Researcher: This site on the Streptococcus toxin to DNA-damage-inducible protein J mixes charged helical residues with hydrophobic side chains. A binder has to cover the greasy parts without burying charges that lack a partner. How does a nanobody manage both?

The target sequence is: MESKIYEIRYSSQVAQTLLEIRDYIFEISKSENIADKNIEKIIKGIEVLKLFPEAGFNADKKFGKKIDEKRSIRGITLKKNYIALYDIDDKNFVVNIRYLLATKSDYMKLFK

The starting nanobody is: QVQLVETGGGLVQPGGSLRLSCTASGFTFSSYAMNWVRQAPGKGLEWLSGIDHDGDATYYADSVKGRFTISRDNAKNTLYLQMNSLQPDDTAVYFCARFDLSGSRPAKEYWGQGTQVTVSS

In silico complex, binder last:
Amino acid sequence: MESKIYEIRYSSQVAQTLLEIRDYIFEISKSENIADKNIEKIIKGIEVLKLFPEAGFNADKKFGKKIDEKRSIRGITLKKNYIALYDIDDKNFVVNIRYLLATKSDYMKLFK
Amino acid sequence: QVQLVETGGGLVQPGGSLRLSCTASGFTFSSYAMNWVRQAPGKGLEWLSGIDHDGDATYYADSVKGRFTISRDNAKNTLYLQMNSLQPDDTAVYFCARFDLSGSRPAKEYWGQGTQVTVSS
């Protein structure tokens, strides 16, 4: 079976969030290896979207509002700790990772 | 040669349960993430669930979350999918798959032949 392969693009905000998560895990564990492996698991969880960009849930529907005016926003849960919110650009075969949120945070306040 | 062989499919009544198995050979199973994907009659492929190489992280599509459980036994080179509360729209061929999705390399996909699950009264 052959599937279309999408490119994963991370916003600068998400790239910064990944660095902040890494630093937080390092501060708690005092181990670069543990911090790096945790970030690796987050990235690997996102990579399924290269083959199955529709794997996530419809975030606009789940949160009950349109998160972005131009594109439908989808979400994928990562290790129960994080949610990646993304859009799909089917014209260019790109998945844009827009937000990376902690599941226990009050992230709904970001979508007003 | 990567080989993936699914077993455990069959006919089940709505609300029933099935456990699918996927036996892997030809590669170091414990080094790779694994996935379940299904294809309903006349439909495209639907990714269902993934599990990392050591089983620490699991992932689910919303359509199956809470009803399906992915697991693996690395000592037996076997991937599992426990399916509960099955409904007629779960009727599909179920595949286990390994996806090599490294950054700059072309993706490589390894699929089993699939096992049929039919949910009907």
């Amino acid at each position: 079976m052959e599937s279309k392969i999408y490119e994963i693009r991370y916003s600068s905000q998400v790239a910064q969030t990944l660095l902040e998560i890494r630093d937080y895990i390092f501060e708690i564990s005092k181990s670069e290896n543990i911090a790096d492996k945790n970030i690796e698991k987050i990235i690997k969880g996102i990579e399924v979207l290269k083959l199955f960009p529709e794997a996530g849930f419809n975030a606009d529907k789940k949160f009950g509002k349109k998160i972005d005016e131009k594109r439908s926003i989808r979400g994928i849960t990562l290790k129960k700790n994080y949610i990646a919110l993304y859009d799909i650009d089917d014209k260019n075969f790109v998945v844009n990772i827009r937000y990376l949120l902690a599941t226990k945070s009050d992230y709904m306040k970001l979508f007003k | 040669q990567v080989q993936l062989v699914e077993t455990g499919g069959g006919l089940v009544q709505p609300g029933g349960s099935l456990r699918l198995s996927c036996t892997a050979s030809g590669f170091t199973f414990s080094s790779y993430a694994m996935n379940w994907v299904r294809q309903a009659p006349g439909k495209g492929l639907e990714w269902l669930s993934g599990i990392d190489h050591d089983g620490d992280a699991t992932y689910y599509a919303d359509s199956v979350k809470g009803r399906f459980t992915i697991s693996r036994d690395n000592a037996k080179n076997t991937l599992y999918l426990q399916m509960n509360s099955l409904q007629p729209d779960d009727t599909a061929v179920y595949f286990c798959a390994r996806f090599d999705l490294s950054g700059s390399r072309p993706a490589k996909e390894y699929w089993g032949q699939g096992t049929q699950v039919t949910v009907s009264s």

Modeller: All the structures and outcomes here are computed by a structure prediction model rather than measured, so real binding may differ. Numbering runs sequentially along each chain, without an antibody scheme.

At the start, the binder's CDR2 loop forms salt bridges to target Lys41 through Asp52, Asp54 and Asp56. In CDR3, Phe99, Leu101 and Glu109 gather around target Leu51. The framework also takes part, with Trp47 lying against target Val48, Phe52 and Ala55. Each step is compared with the reference, the best design up to that point.

Researcher: What does Asp56Tyr/Glu109Phe do to the starting nanobody?

Modeller: It is predicted to be very harmful. Binder Asp56 pairs with target Lys41 and Lys79, and Glu109 rests on target Leu51. Both acids become aromatic, which rules out those salt bridges and adds bulk. The variant cannot be placed reliably on the target, so its contacts are unknown, and neither edit can be singled out.

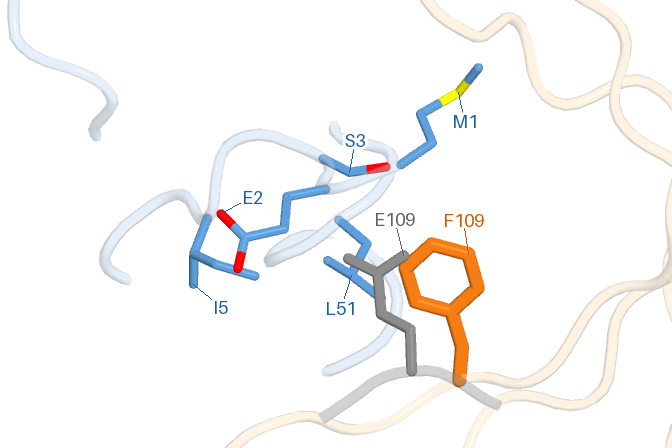
Glu109Phe is shown near target Ser3, Ile5 and Leu51, with the old side chain gray, the new one orange and target residues blue. In every panel, a dashed line is a polar contact in that particular model; the text counts only contacts that most of the models share.

Researcher: And Glu109Trp alone?

Modeller: That is predicted to be severely damaging, again with no dependable binding geometry. Here the effect belongs to one CDR3 position. Tryptophan might seem a natural partner for target Leu51, but the space that glutamate occupies probably does not suit a large, rigid ring.

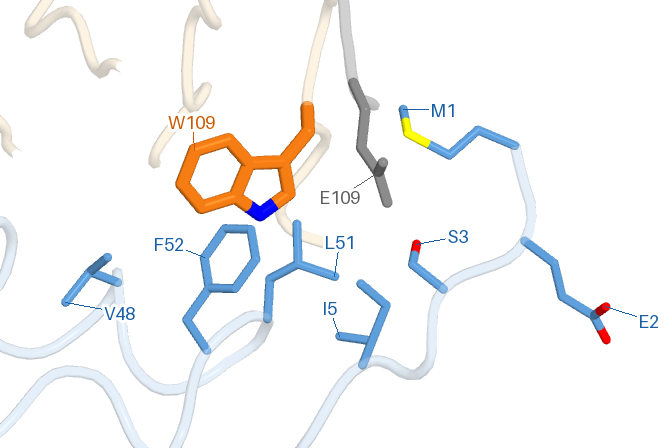
Glu109Trp is shown with target Met1, Ser3, Ile5, Leu51 and Phe52.

Researcher: What about Asn35Tyr/Glu109Asp?

Modeller: This step is also predicted to be very harmful. Binder Asn35, in CDR1, only grazes target Val48, and tyrosine may crowd that spot. Aspartate keeps the charge at binder position 109 but shortens the reach toward target Leu51. With no trustworthy complex to inspect, either explanation is possible, and the start remains the reference.

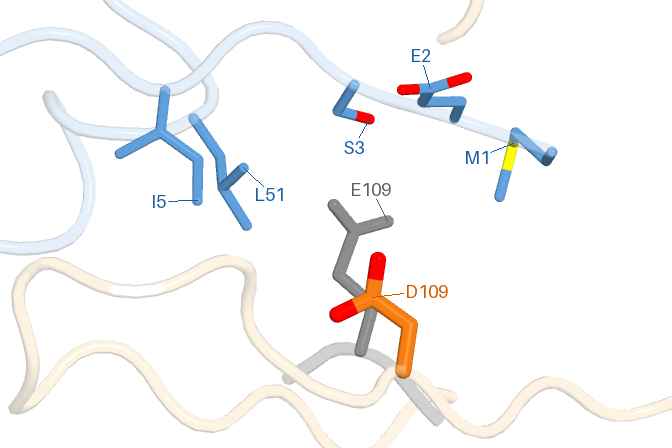
Glu109Asp is shown beside target Ser3, Ile5 and Leu51.

Researcher: How does Ala33Asp/Ala107Val fare?

Modeller: It is predicted to be helpful and becomes the reference. In CDR1, Ala33 has no lasting contact, whereas Asp33 lies against target Lys44 and forms a salt bridge with it. In CDR3, Val107 keeps alanine's contact with target Ile5 and also reaches Leu51. A matched charge and a little more hydrophobic surface are both plausible gains, though their shares cannot be separated.

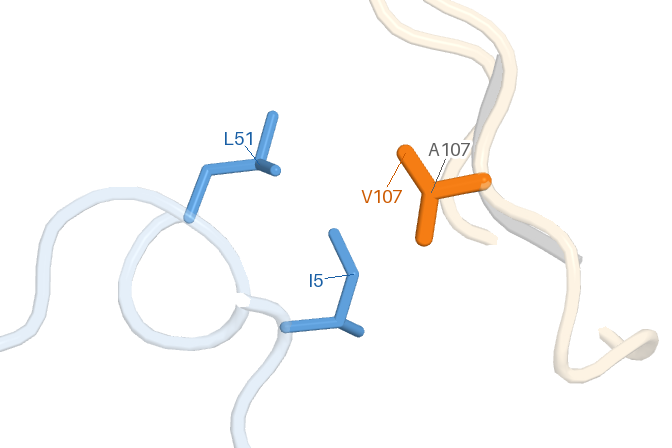
Ala107Val is shown with target Ile5 and Leu51.

Researcher: What happens on adding Phe99Leu/Arg105Ser?

Modeller: The pair is predicted to be advantageous, and both CDR3 edits carry forward. Binder Phe99 touches target Leu51 and Phe52, while leucine keeps only Leu51. Neither arginine nor serine at binder position 105 holds a steady contact. Elsewhere, binder Gly103 gains backbone hydrogen bonds to target Glu47 and Lys50. The loop may therefore settle better, through either edit or both.

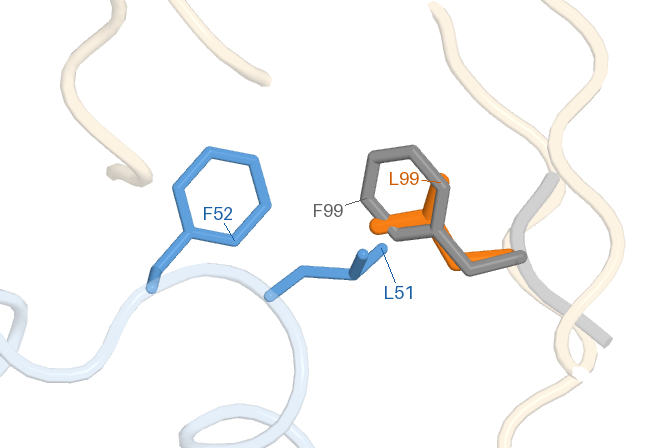
Phe99Leu is shown with target Leu51 and Phe52.

Researcher: And Ala57Gln/Leu99Lys?

Modeller: That is predicted to be highly damaging. In the reference, Ala57 of CDR2 sits against target Lys41 and Lys79, and binder Leu99 against target Leu51. The variant has no reliable placement. Burying lysine's charge beside a leucine is probably costly, and glutamine may need more room than alanine leaves.

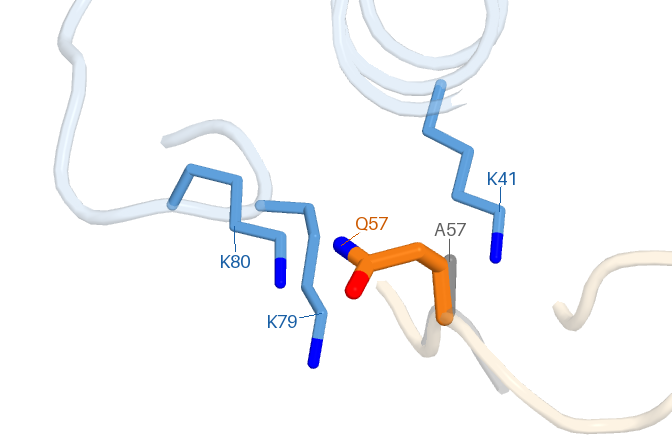
Ala57Gln is shown laid onto the earlier design's pose, near target Lys41, Lys79 and Lys80.

Researcher: What does Asp33Tyr/Leu99Met give?

Modeller: It is predicted to be harmful. Binder Tyr33 still leans on target Lys44 but cannot form the salt bridge. Binder Met99 reaches target Phe52 as well as Leu51. Losing the charge pair is a likely cost, although methionine could contribute too. The extra hydrophobic contact does not rescue the step.

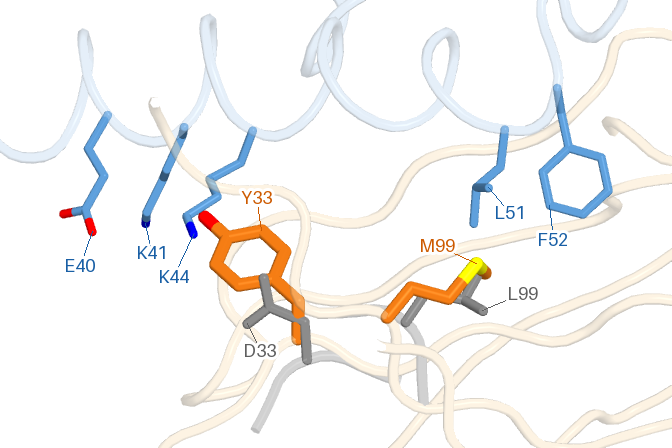
Leu99Met and Asp33Tyr are shown with target Lys41, Lys44, Leu51 and Phe52.

Researcher: How about Leu99Trp/Leu101Asp?

Modeller: This is predicted to be strongly harmful. Both CDR3 leucines touch target Leu51, and Leu101 also rests on target Glu47 and makes a backbone hydrogen bond to Lys50. No credible complex emerges for the variant. By inference, aspartate would face the like charge of Glu47, while tryptophan could overfill the space beside Leu51.

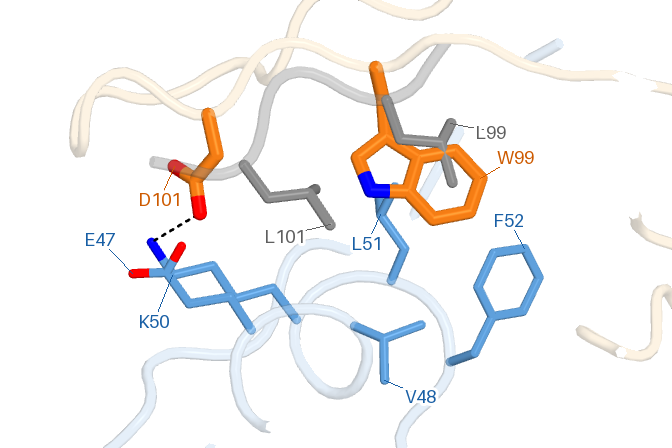
Leu101Asp and Leu99Trp are shown with target Glu47, Lys50, Leu51 and Phe52.

Researcher: What is the effect of Asp52Ser?

Modeller: It is predicted to be tolerated, with essentially no change, so the reference keeps Asp52. Serine gives up the salt bridge to target Lys41 and only brushes that residue, and binder Asp33 loses its packing against target Lys44. Other CDR2 acids may satisfy Lys41 well enough to make this particular bridge dispensable.

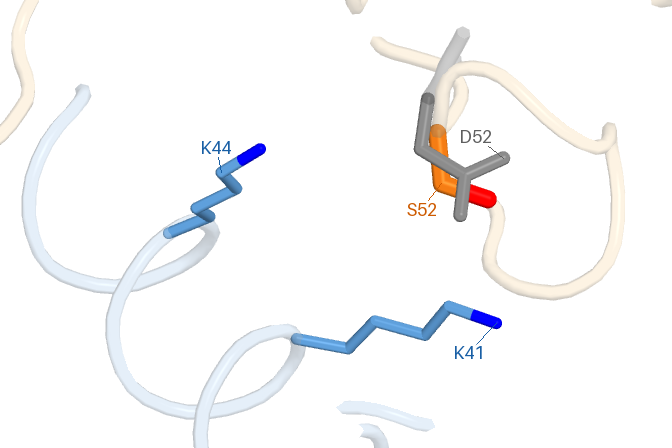
Asp52Ser is shown with target Lys41 and Lys44.

Researcher: And Gly103Lys/Val107Phe, in CDR3?

Modeller: The step is predicted to be very damaging. Binder Gly103 makes backbone hydrogen bonds to target Glu47 and Lys50, whereas lysine there merely skims Lys50. Binder Phe107 touches the same target residues as valine, Ile5 and Leu51. Glycine may allow a close approach that a side chain prevents, but the larger ring could also displace the loop.

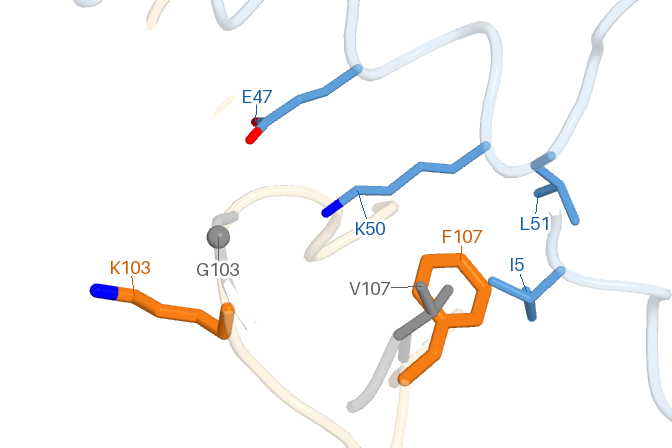
Val107Phe and Gly103Lys are shown with target Ile5, Glu47, Lys50 and Leu51.

Researcher: What about Tyr59Gln, in CDR2?

Modeller: This edit is predicted to be helpful and joins the reference. Tyrosine hydrogen bonds to the backbone of target Lys41. Glutamine bonds instead to the backbone of target Gly45 and Thr77, while keeping the packing on Gly45. Its flexible amide can both donate and accept hydrogen bonds, which probably suits this exposed backbone better.

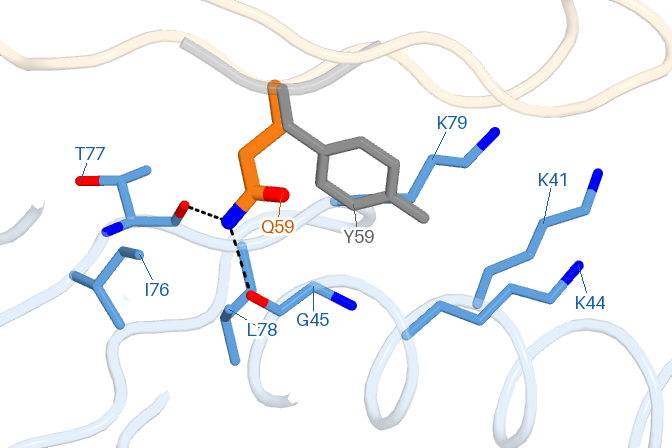
Tyr59Gln is shown with target Lys41, Gly45, Thr77 and Leu78.

Researcher: How does Asp52Trp/Val107Arg compare?

Modeller: It is predicted to be damaging. Binder Trp52 spreads over target Glu40, Lys41 and Lys44 without a salt bridge, and Arg107 keeps target Ile5 but loses Leu51. Target Glu47 gains a hydrogen bond from binder Ser102, yet loses its packing with Leu101 and its backbone bond with Gly103. A hydrogen bond that binder Glu109 makes to target Ser3 in the reference also disappears. Since serine is tolerated at binder position 52, the disturbed CDR3 seems a likelier cause than the missing bridge alone.

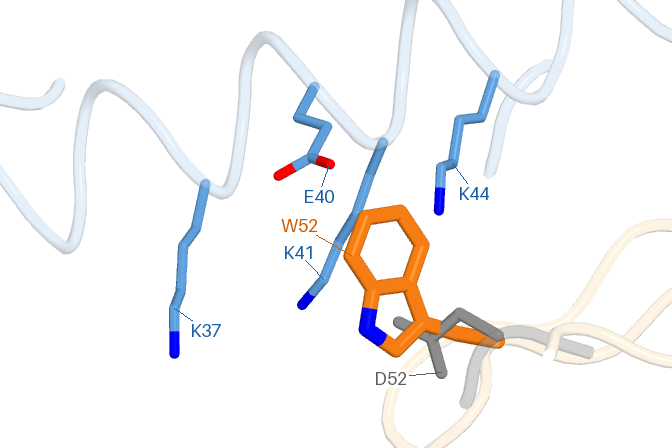
Asp52Trp is shown with target Lys37, Glu40, Lys41 and Lys44.

Researcher: And His53Asp/Gln59Tyr?

Modeller: That is predicted to be harmful. In CDR2, His53 has only a glancing contact with target Lys44, and aspartate makes no stable one despite its opposite charge. Binder Tyr59 returns to the backbone of target Lys41, giving up the bonds to Gly45 and Thr77, and framework Trp111 loses target Phe52. This agrees with the earlier preference for glutamine, though His53Asp may add a cost.

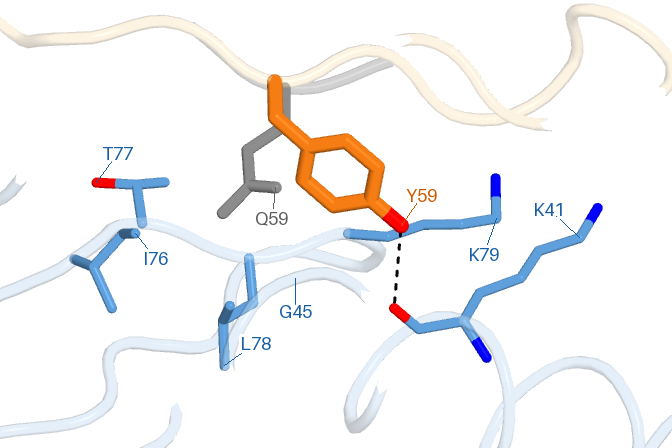
Gln59Tyr is shown with target Lys41, Gly45 and Thr77.

Researcher: What does Glu109Ile do?

Modeller: On its own, it is predicted to be damaging. Isoleucine still touches target Leu51 but cannot hydrogen bond to Ser3 through its side chain. The losses spread: binder Ala57 leaves target Lys41, Leu99 leaves target Leu51, and Gly103 loses its bond to target Glu47. Glutamate's length together with its polar tip seems to matter, which would also fit the steps containing phenylalanine, tryptophan and aspartate here.

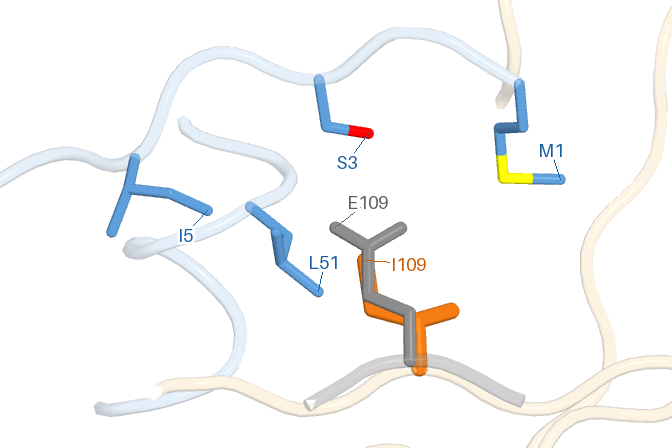
Glu109Ile is shown with target Met1, Ser3, Ile5 and Leu51.

Researcher: What about Asp52Ile/Leu101Val?

Modeller: The pair is predicted to be very harmful. Binder Ile52 stays against target Lys41 without the salt bridge, and Val101 retains the same contacts as leucine. Given that Asp52Ser is predicted to be harmless, these contacts do not explain so large a drop.

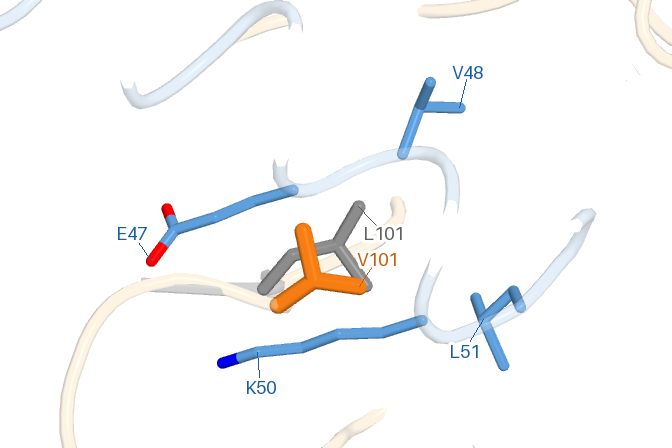
Leu101Val is shown with target Glu47, Val48, Lys50 and Leu51.

Researcher: And Asp52Arg/Leu101Phe, at the same positions?

Modeller: That is predicted to be severely damaging. Binder Arg52 puts a positive charge close to target Lys41, presumably turning attraction into repulsion. Binder Phe101 covers target Glu47, Val48, Lys50 and Leu51 but lacks the backbone hydrogen bond to Lys50. Binder Ala57 also loses target Lys41, and Gly103 its bond to target Glu47. Either the charge or the ring could be responsible.

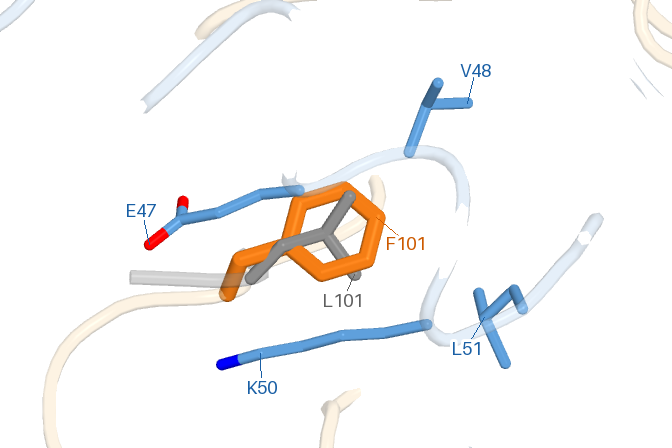
Leu101Phe is shown with target Glu47, Val48, Lys50 and Leu51.

Researcher: How does Leu99Tyr/Ser102Tyr fare?

Modeller: It is predicted to be strongly harmful. Binder Tyr99 touches target Phe52 in addition to Leu51, while Tyr102 loses serine's faint contacts with target Glu47 and Lys50. Binder Gly103 again loses its bond to target Glu47. The added bulk may push CDR3 out of its close fit.

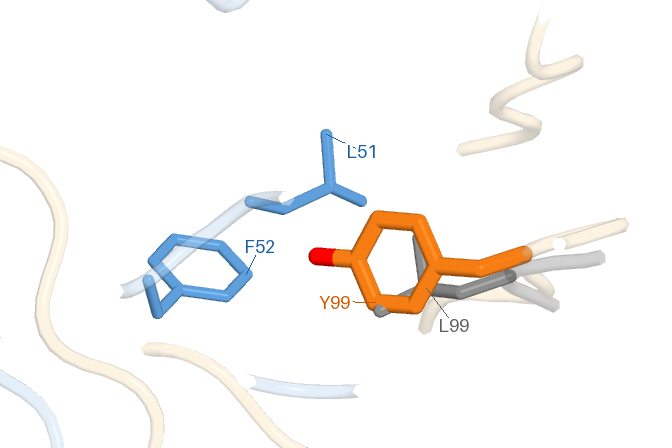
Leu99Tyr is shown with target Leu51 and Phe52.

Researcher: Which design is best overall?

Modeller: It is the reference carrying Ala33Asp/Tyr59Gln/Phe99Leu/Arg105Ser/Ala107Val. It is predicted to be far better than the start, and its interface is modelled with confidence.

Its sequence is: QVQLVETGGGLVQPGGSLRLSCTASGFTFSSYDMNWVRQAPGKGLEWLSGIDHDGDATQYADSVKGRFTISRDNAKNTLYLQMNSLQPDDTAVYFCARLDLSGSSPVKEYWGQGTQVTVSS

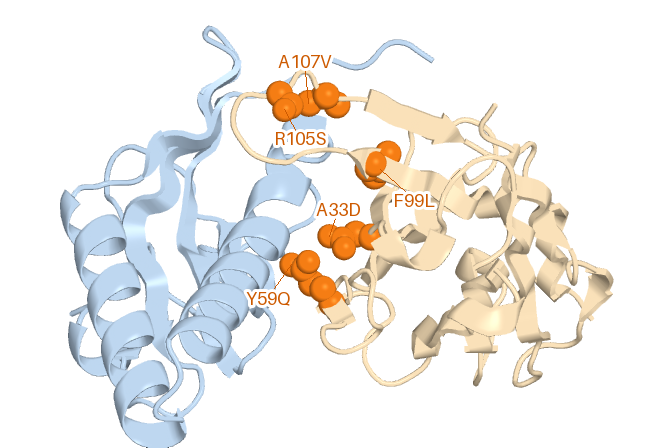
The whole final complex is shown with the target pale blue, the binder pale orange and the side chains that differ from the start as orange spheres.

Researcher: So what does this target want from a binder?

Modeller: The predictions favor moderately sized aliphatic side chains around target Leu51, supplied by binder Leu99, Leu101 and Val107. Beside them, they favor a long polar Glu109 that reaches target Ser3, and a Gly103 whose backbone can bond to target Glu47 and Lys50.

They also favor acids facing the target's lysines, with binder Asp33 at Lys44, Asp52 and Asp56 at Lys41, and Asp62 at Lys62, although serine can replace Asp52. Binder Gln59 offers an amide to the target's backbone. Framework Val37, Trp47 and Trp111 cover the patch around target Phe52, but no step tests them or Asp62.

The predictions argue against bulky rings in CDR3, charges at its aliphatic positions and a positive residue facing target Lys41, though much of that evidence comes from paired edits. Designs that preserve CDR3's backbone hydrogen bonds tend to fare better than those that trade them for more side-chain contact.